The target was a universal stress protein from Bacteroidota.

Target sequence: MNYKRILIVTDDSPSSLKAARYGYDLAKQLDAKVALLGVLDRTMAEGNVDAGIFPEQALNDLKKNMKKFLEGVQKDYADDVDTEIFTPEGDVKEVCLQMAKEWDAQLIVAGTHGRKGLNRLLMGSMAEGILRDSEVPVFIVPIDGDAK

Starting minibinder sequence: SELKRRFEKARQKLIDRFGPDVAGDLPPFAKLSEEDQKKVIELFRVVREILRESKDEDLREDAIAFYNQVMEGANQ

Co-folded model of the target and the binder:
């Protein structure tokens, strides 16, 4: 079984960065192509309409910043890995599962914001939902400490 | 239950192969043989079905705990 198409779900949180690093290390070792996914929550763009900033402009700025961040992740971790970058809007779980299907991902890598412990980790509801509902294997990268 | 039996079988295959401390002894996934990769993937599939279909909370907790142990070893 070959895992040549890996979807990595990330944002700028510490747990996401660890998941992205793991996902790129895996992709290098498997000689795989990567889809690097940063999902924009529309509430992140609901900003200062009263201050003259329109929601559309705020959203466009968020997309530019996320794309720039993801390009930096690729450059820092794996500039030699074939990567496609996606910054769609929506719910992280739903977008992740839909993108995995549309992009024909064979493996999903995501971080967790859940509690830490070797024997007692409760997955966050987002990570558990992805693991439960995915049609392909999911690697949820655990982290130690307070990387919420 | 059938899901419990499948989980125990998948877990035992990994324990038999890598020892009871899978988190400390499991090589990174990409460095596993194809046969050993299949064992890990089979575990993940069973855990997925437990999360989807099982109302047995103890089984769900056991499945998640062992899944996390495997992921800790695979992330080395």
């Amino acid at each position: 079984m070959n895992y040549k198409r890996i979807l990595i779900v990330t944002d700028d949180s510490p747990s996401s960065l660890k998941a992205a690093r793991y996902g790129y290390d895996l992709a290098k070792q498997l000689d795989a192509k990567v889809a690097l996914l940063g999902v924009l929550d529309r509430t992140m763009a609901e900003g200062n309409v009263d201050a003259g900033i329109f929601p559309e402009q705020a959203l466009n700025d968020l997309k530019k910043n996320m794309k720039k961040f993801l390009e930096g992740v690729q450059k820092d971790y794996a500039d030699d890995v074939d990567t496609e970058i996606f910054t769609p809007e929506g719910d992280v779980k739903e977008v992740c599962l839909q993108m995995a299907k549309e992009w024909d991902a064979q493996l999903i890598v995501a971080g967790t914001h859940g509690r830490k412990g070797l024997n007692r980790l409760l997955m966050g509801s987002m990570a558990e939902g992805i693991l439960r509902d995915s049609e392909v294997p999911v690697f949820i990268v655990p982290i130690d400490g307070d990387a919420k | 239950s059938e899901l419990k039996r499948r989980f125990e079988k998948a877990r035992q295959k990994l324990i038999d192969r890598f020892g009871p401390d899978v988190a400390g002894d499991l090589p990174p996934f990409a460095k596993l043989s194809e046969e050993d990769q299949k064992k890990v993937i089979e575990l993940f599939r069973v855990v997925r079905e437990i999360l989807r279909e099982s109302k047995d909370e103890d089984l769900r907790e056991d499945a998640i705990a062992f899944y996390n142990q495997v992921m800790e070893g695979a992330n080395q």

Every structure and binding outcome described here was computed, and none was measured.

The first mutant carried R to Q at position 48, in the binder's second helix, and was classified as strongly affinity-enhancing in the prediction. The arginine had rested against target R132 and hydrogen-bonded to the backbone of S134. The glutamine instead lay against target L131 and bonded to the backbones of L131 and V136. Elsewhere, binder I41 reached target F139 and binder M71 reached V141, while a few other contacts lapsed. A neutral amide, which can both donate and accept hydrogen bonds, probably suited this stretch of backbone better than a long cation beside another arginine. This mutant became the current lead.

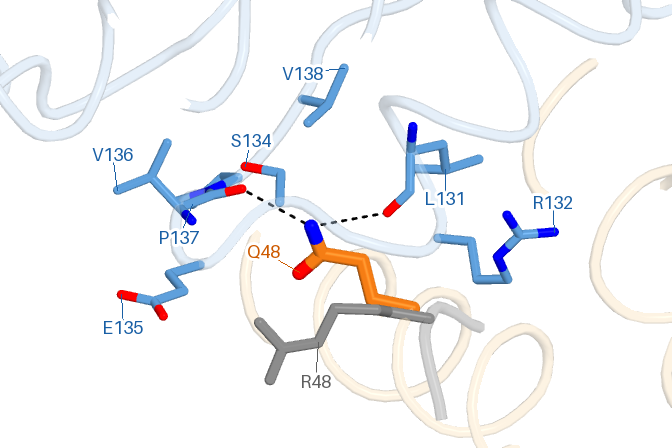
R to Q at position 48 near target L131, R132, S134 and V136, with the old side chain in gray, the new one in orange and the target's residues in blue. Each close-up shows one of several predicted models, with close polar atoms joined by dashes; a bond that most other predictions lack is treated as absent in the text.

On the next prediction, N to S at position 75, in the third helix, would make binding stronger. Both side chains touched target Y22, so the local contacts did not explain the improvement. Further away, binder Q48 gained contact with target R132 and gave up its bond to the V136 backbone. The serine was carried forward.

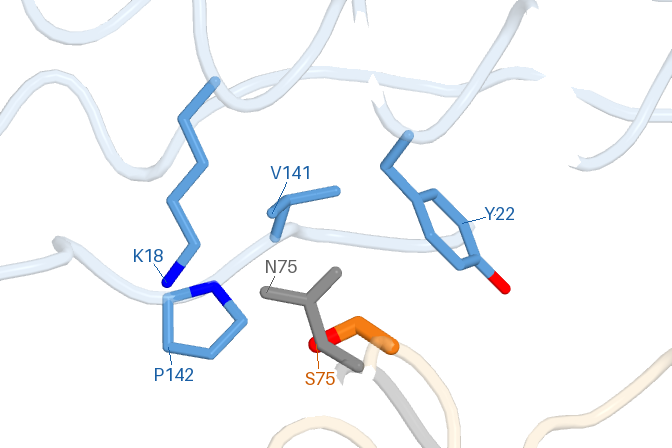
N to S at position 75, with target K18, Y22, V141 and P142.

The predicted binding call for E to D at position 34, in the second helix, was essentially no change. The glutamate had hydrogen-bonded to the backbone of target M1, whereas the shorter aspartate made no persistent contact with the target. That bond therefore seemed dispensable, at least while the position remained acidic. The current lead kept its glutamate.

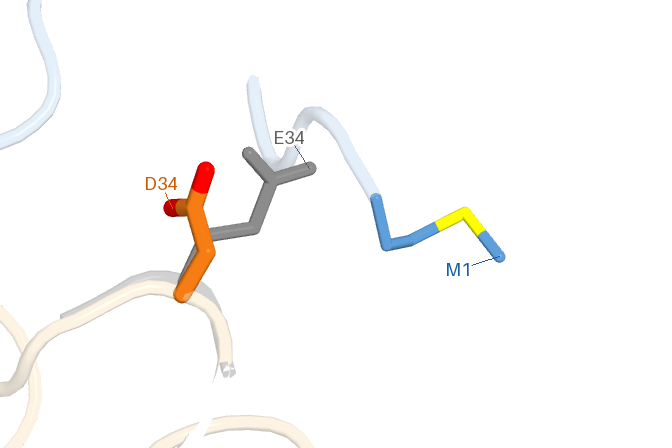
E to D at position 34, beside target M1.

With E to I at position 34, the modelled complex bound less tightly than that of the current lead. Isoleucine could not form the side-chain hydrogen bond and only grazed target M1, while binder Q48 shifted from target R132 towards L131 and the V136 backbone. Because aspartate had lost the same bond without penalty, the cost more plausibly came from putting a branched hydrophobic residue where an acidic, polar one had been. The replacement was dropped.

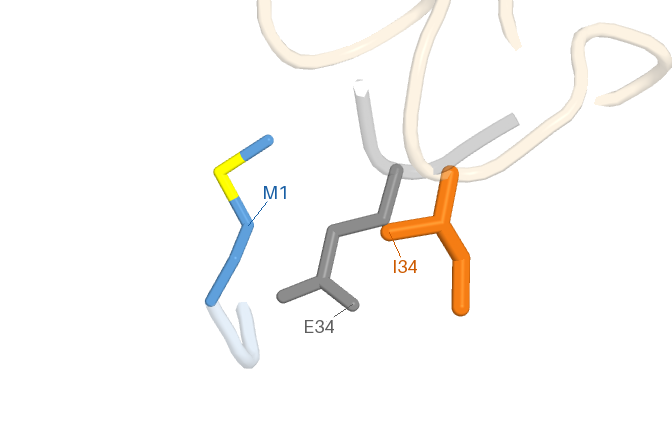
E to I at position 34, beside target M1.

The model estimated that F to I at position 29, in a loop of the binder, greatly diminished binding. The phenylalanine had nestled against target Y3 and F139, both aromatic. With isoleucine, the binder could no longer be placed reliably on the target. Hydrophobicity alone was apparently insufficient, and the reach and flat face of the ring may have been what this patch required. Phenylalanine was retained.

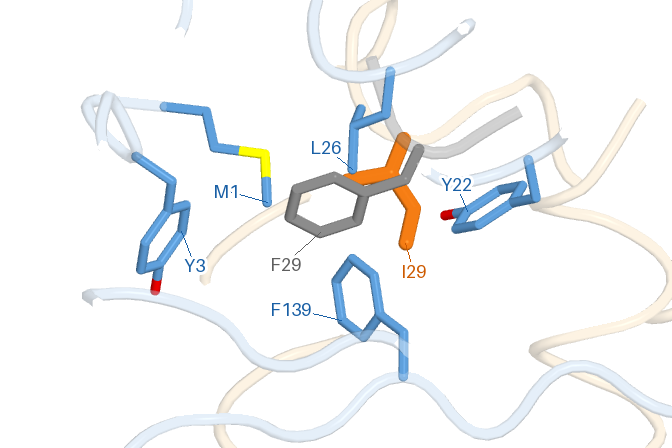
F to I at position 29, with target M1, Y3, Y22, L26 and F139.

The model suggested that F to N at position 29 left affinity far lower than before. Again no trustworthy binding arrangement emerged, so no new contacts could be assigned. A small polar amide would be a poor partner for the rings of target Y3 and F139. Together with the isoleucine mutant, this pointed to a need for a large aromatic side chain, and the current lead stood.

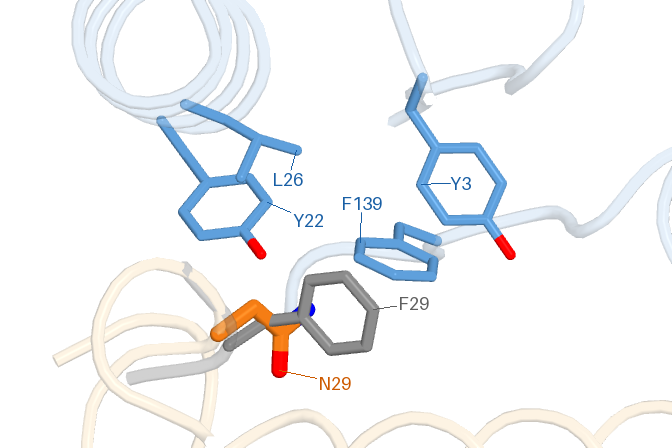
F to N at position 29, laid onto the earlier design's pose, with target Y3, Y22, L26 and F139.

The mutant with V to P at position 47, within the second helix, was classed as severely affinity-reducing by the prediction. The valine had only brushed target L131, and the proline made no lasting contact. In the third helix, binder M71 lost target I140 and picked up Y22, while binder N68 met P142. Losing so marginal a contact at position 47 was unlikely to account for the result. Proline lacks the backbone NH that a helix needs, and it probably disturbed the segment carrying Q48. It was not kept.

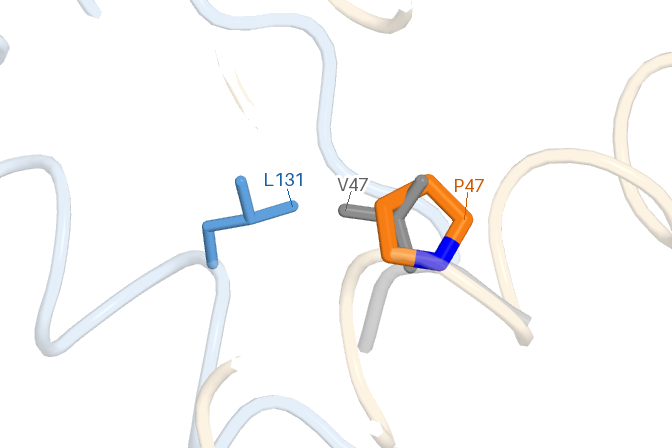
V to P at position 47, next to target L131.

Taken together, R to L at position 45 and A to L at position 74 were predicted to make binding stronger. In the second helix, R45 had made no consistent contact, whereas L45 settled against target P137, a natural nonpolar partner. In the third helix, A74 had lightly touched target Y22, and L74 lightly touched both Y22 and F139. Binder Q48 also traded its contact with target R132 for L131 and gained hydrogen bonds to the backbones of V136 and V138. Added hydrophobic contact was a plausible cause, but neither replacement was tested alone, so the credit could not be divided. Both entered the current lead.

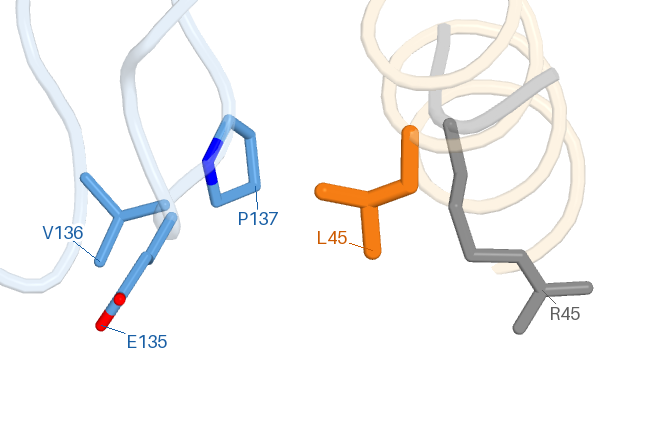
R to L at position 45, with target E135, V136 and P137.

For R to E at position 52, in the second helix, the computed binding call was a large loss. The arginine had lain along target R132 and hydrogen-bonded to its backbone. Glutamate still touched R132, but it lost the bond and brought a negative charge close to target D133. Repulsion from that aspartate was a likely contributor, evidently not offset by the neighbouring target arginine. R52 stayed in place.

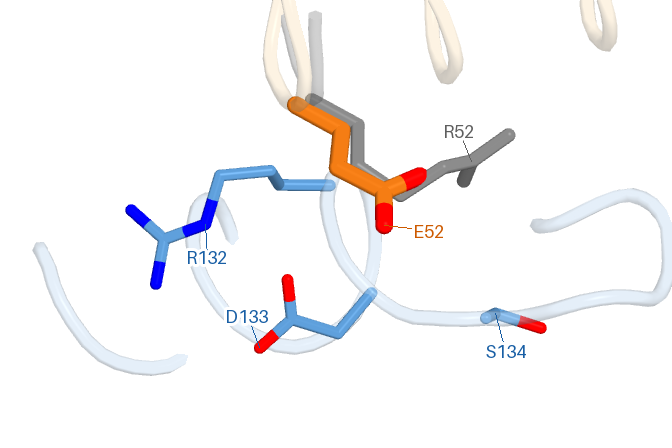
R to E at position 52, with target R132, D133 and S134.

The complex with S to W at position 75 was predicted to bind about as tightly as that of the current lead. Serine at this stage touched target Y22 and P142, and tryptophan kept both while extending to K18 and V141. The wider footprint brought no evident benefit. Since the position accepted so large a ring, small size was also an unlikely explanation for serine's earlier advantage over asparagine. The serine was kept.

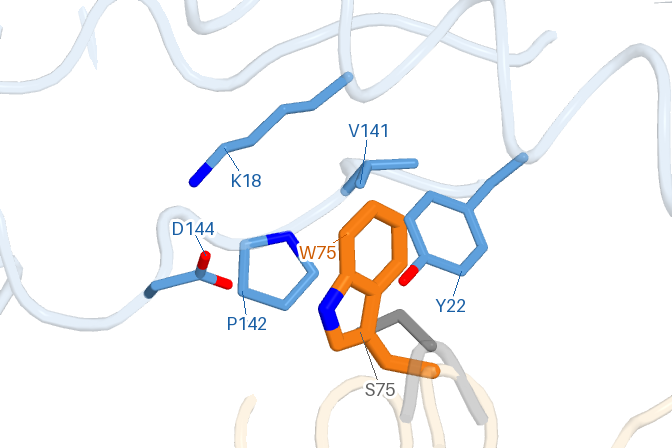
S to W at position 75, with target K18, Y22, V141, P142 and D144.

By the model's estimate, L to R at position 51, in the second helix, sharply diminished binding. The leucine had sat against target L131 and R132. Arginine preserved those contacts and added a salt bridge to E128, so the contacts alone did not explain the decline. One possibility was that a charged group was costly beside the nonpolar L131 and the positive R132, and that the salt bridge could not repay it. The replacement was rejected.

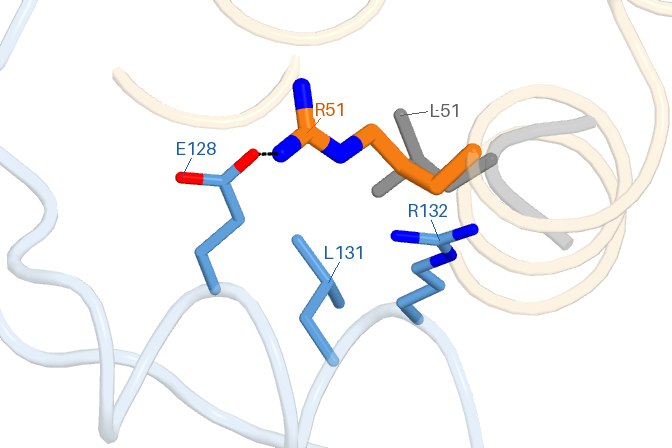
L to R at position 51, with target E128, L131 and R132.

The model indicated that Q to N at position 48, combined with R to M at position 52, left affinity much lower than before. In the current lead, Q48 touched target L131 and V138 and bonded to the backbones of S134, V136 and V138, while R52 bonded to the backbone of R132. The double mutant yielded no dependable docked structure. Asparagine may have been too short to reach the same backbone groups, and methionine offered neither a positive charge nor a side-chain donor. Either or both could have been responsible, and neither was adopted.

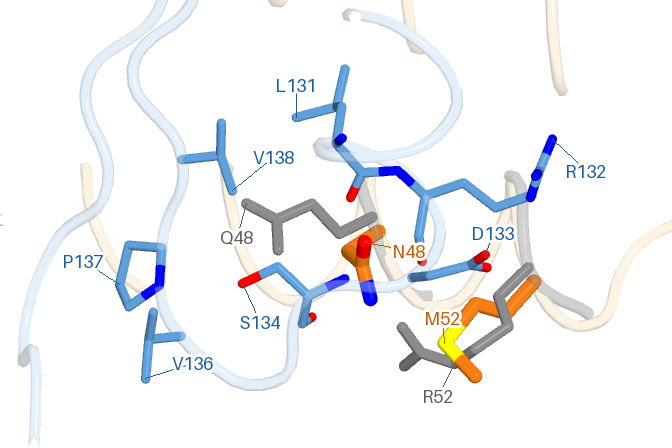
Q to N at position 48 and R to M at position 52, laid onto the earlier design's pose, with target L131 to S134 and V136 to V138.

The mutant bearing Y to E at position 67, in the third helix, received a predicted classification of strongly affinity-reducing. The tyrosine had lain among target M123, L131 and I140 and hydrogen-bonded to the backbones of V138 and I140. With glutamate, the position of the binder became uncertain. The replacement presumably removed both nonpolar packing and a hydroxyl donor, while introducing a charge into hydrophobic surroundings. Tyrosine remained.

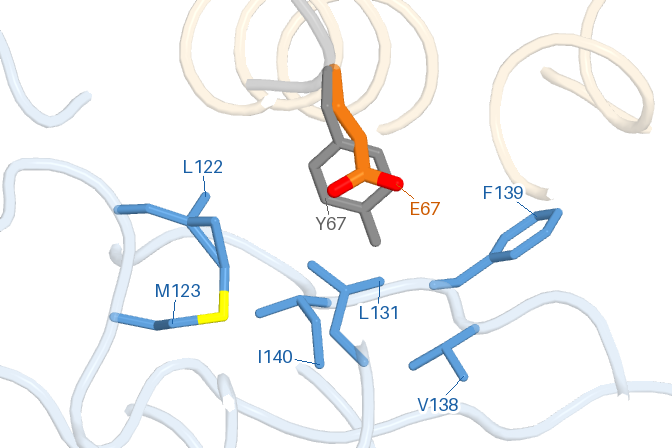
Y to E at position 67, laid onto the earlier design's pose, with target L122, M123, L131, V138, F139 and I140.

According to the prediction, R to K at position 52 would make binding little different. Lysine lost the arginine's hydrogen bond to the backbone of target R132 and only skimmed R132 and D133. Set beside the glutamate mutant, this suggested that the charge near D133 mattered more than that particular bond. With no gain on offer, the current lead kept arginine.

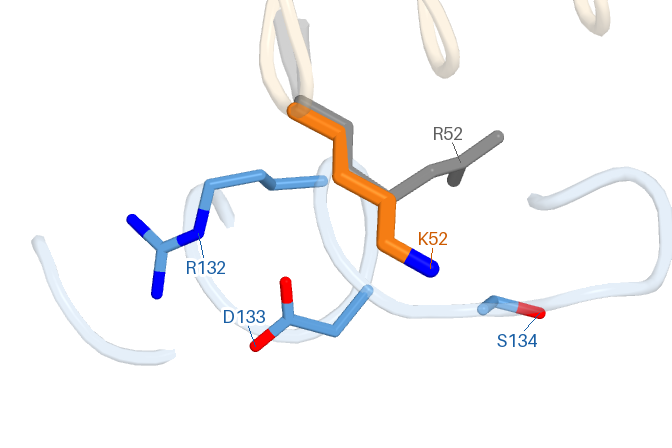
R to K at position 52, with target R132, D133 and S134.

The modelled call for Y to D at position 67 was a heavy loss of binding. As with glutamate, no credible complex was obtained. Aspartate is shorter still, and was probably no better able to cover target M123, L131 and I140 or to reproduce the tyrosine's backbone bonds. It was discarded.

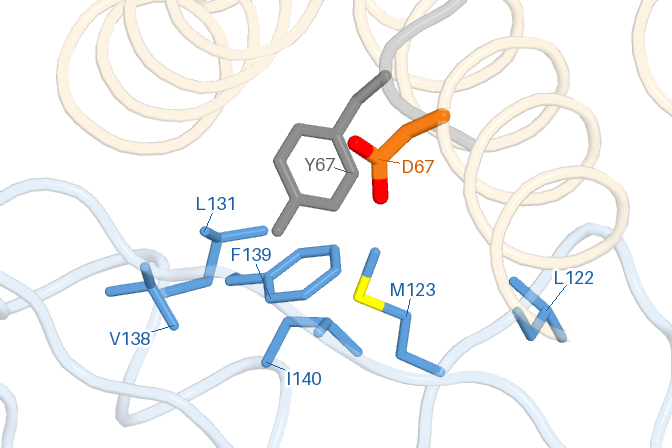
Y to D at position 67, with target L122, M123, L131, V138, F139 and I140.

The mutant combining L to E at position 45 with Y to D at position 67 was expected to bind far less tightly than the current lead. It gave up the leucine that met target P137 as well as the tyrosine, and the model could not settle on a bound arrangement. Because aspartate at position 67 had already produced such an outcome alone, nothing separate could be concluded about glutamate at position 45. Neither replacement was carried forward.

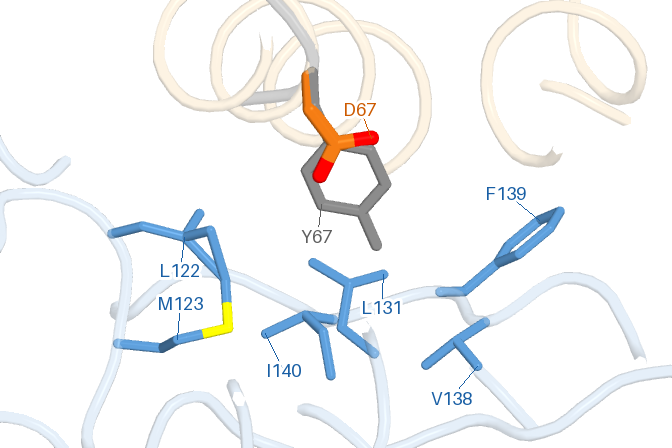
Y to D at position 67 in the double mutant, laid onto the earlier design's pose, with target L122, M123, L131, V138, F139 and I140.

The best design overall therefore carried R to L at position 45, R to Q at position 48, A to L at position 74 and N to S at position 75. It was predicted to bind far better than the starting design, with a confidently modelled interface.

Final sequence: SELKRRFEKARQKLIDRFGPDVAGDLPPFAKLSEEDQKKVIELFLVVQEILRESKDEDLREDAIAFYNQVMEGLSQ

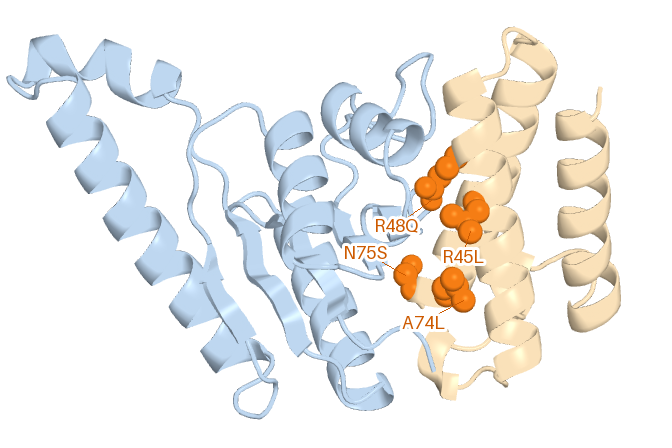
The whole final complex, with the target in pale blue, the binder in pale orange and the side chains that differ from the start as orange spheres.

For this target, the predictions favored a binder that covered the hydrophobic surface around P137 to I140 and hydrogen-bonded to the nearby backbone. They favored phenylalanine at binder position 29, against target Y3, L26 and F139, and tyrosine at position 67, combining nonpolar contact with backbone bonds. Position 48 was best served by glutamine, a neutral amide able to reach the backbone of target S134, V136 and V138. Position 51 preferred leucine to arginine, and position 52 a positive side chain near target D133. The leucines at positions 45 and 74 were supported only as a pair, and binder I41, F44 and M71 added hydrophobic contact around target F139 but were never varied. Position 75 accepted serine or tryptophan, and position 34 either acidic residue. The predictions disfavored losing the aromatic ring at position 29, acids at positions 52 and 67, isoleucine at position 34 and proline at position 47 in the second helix. An added salt bridge or a broader contact did not in itself improve predicted binding.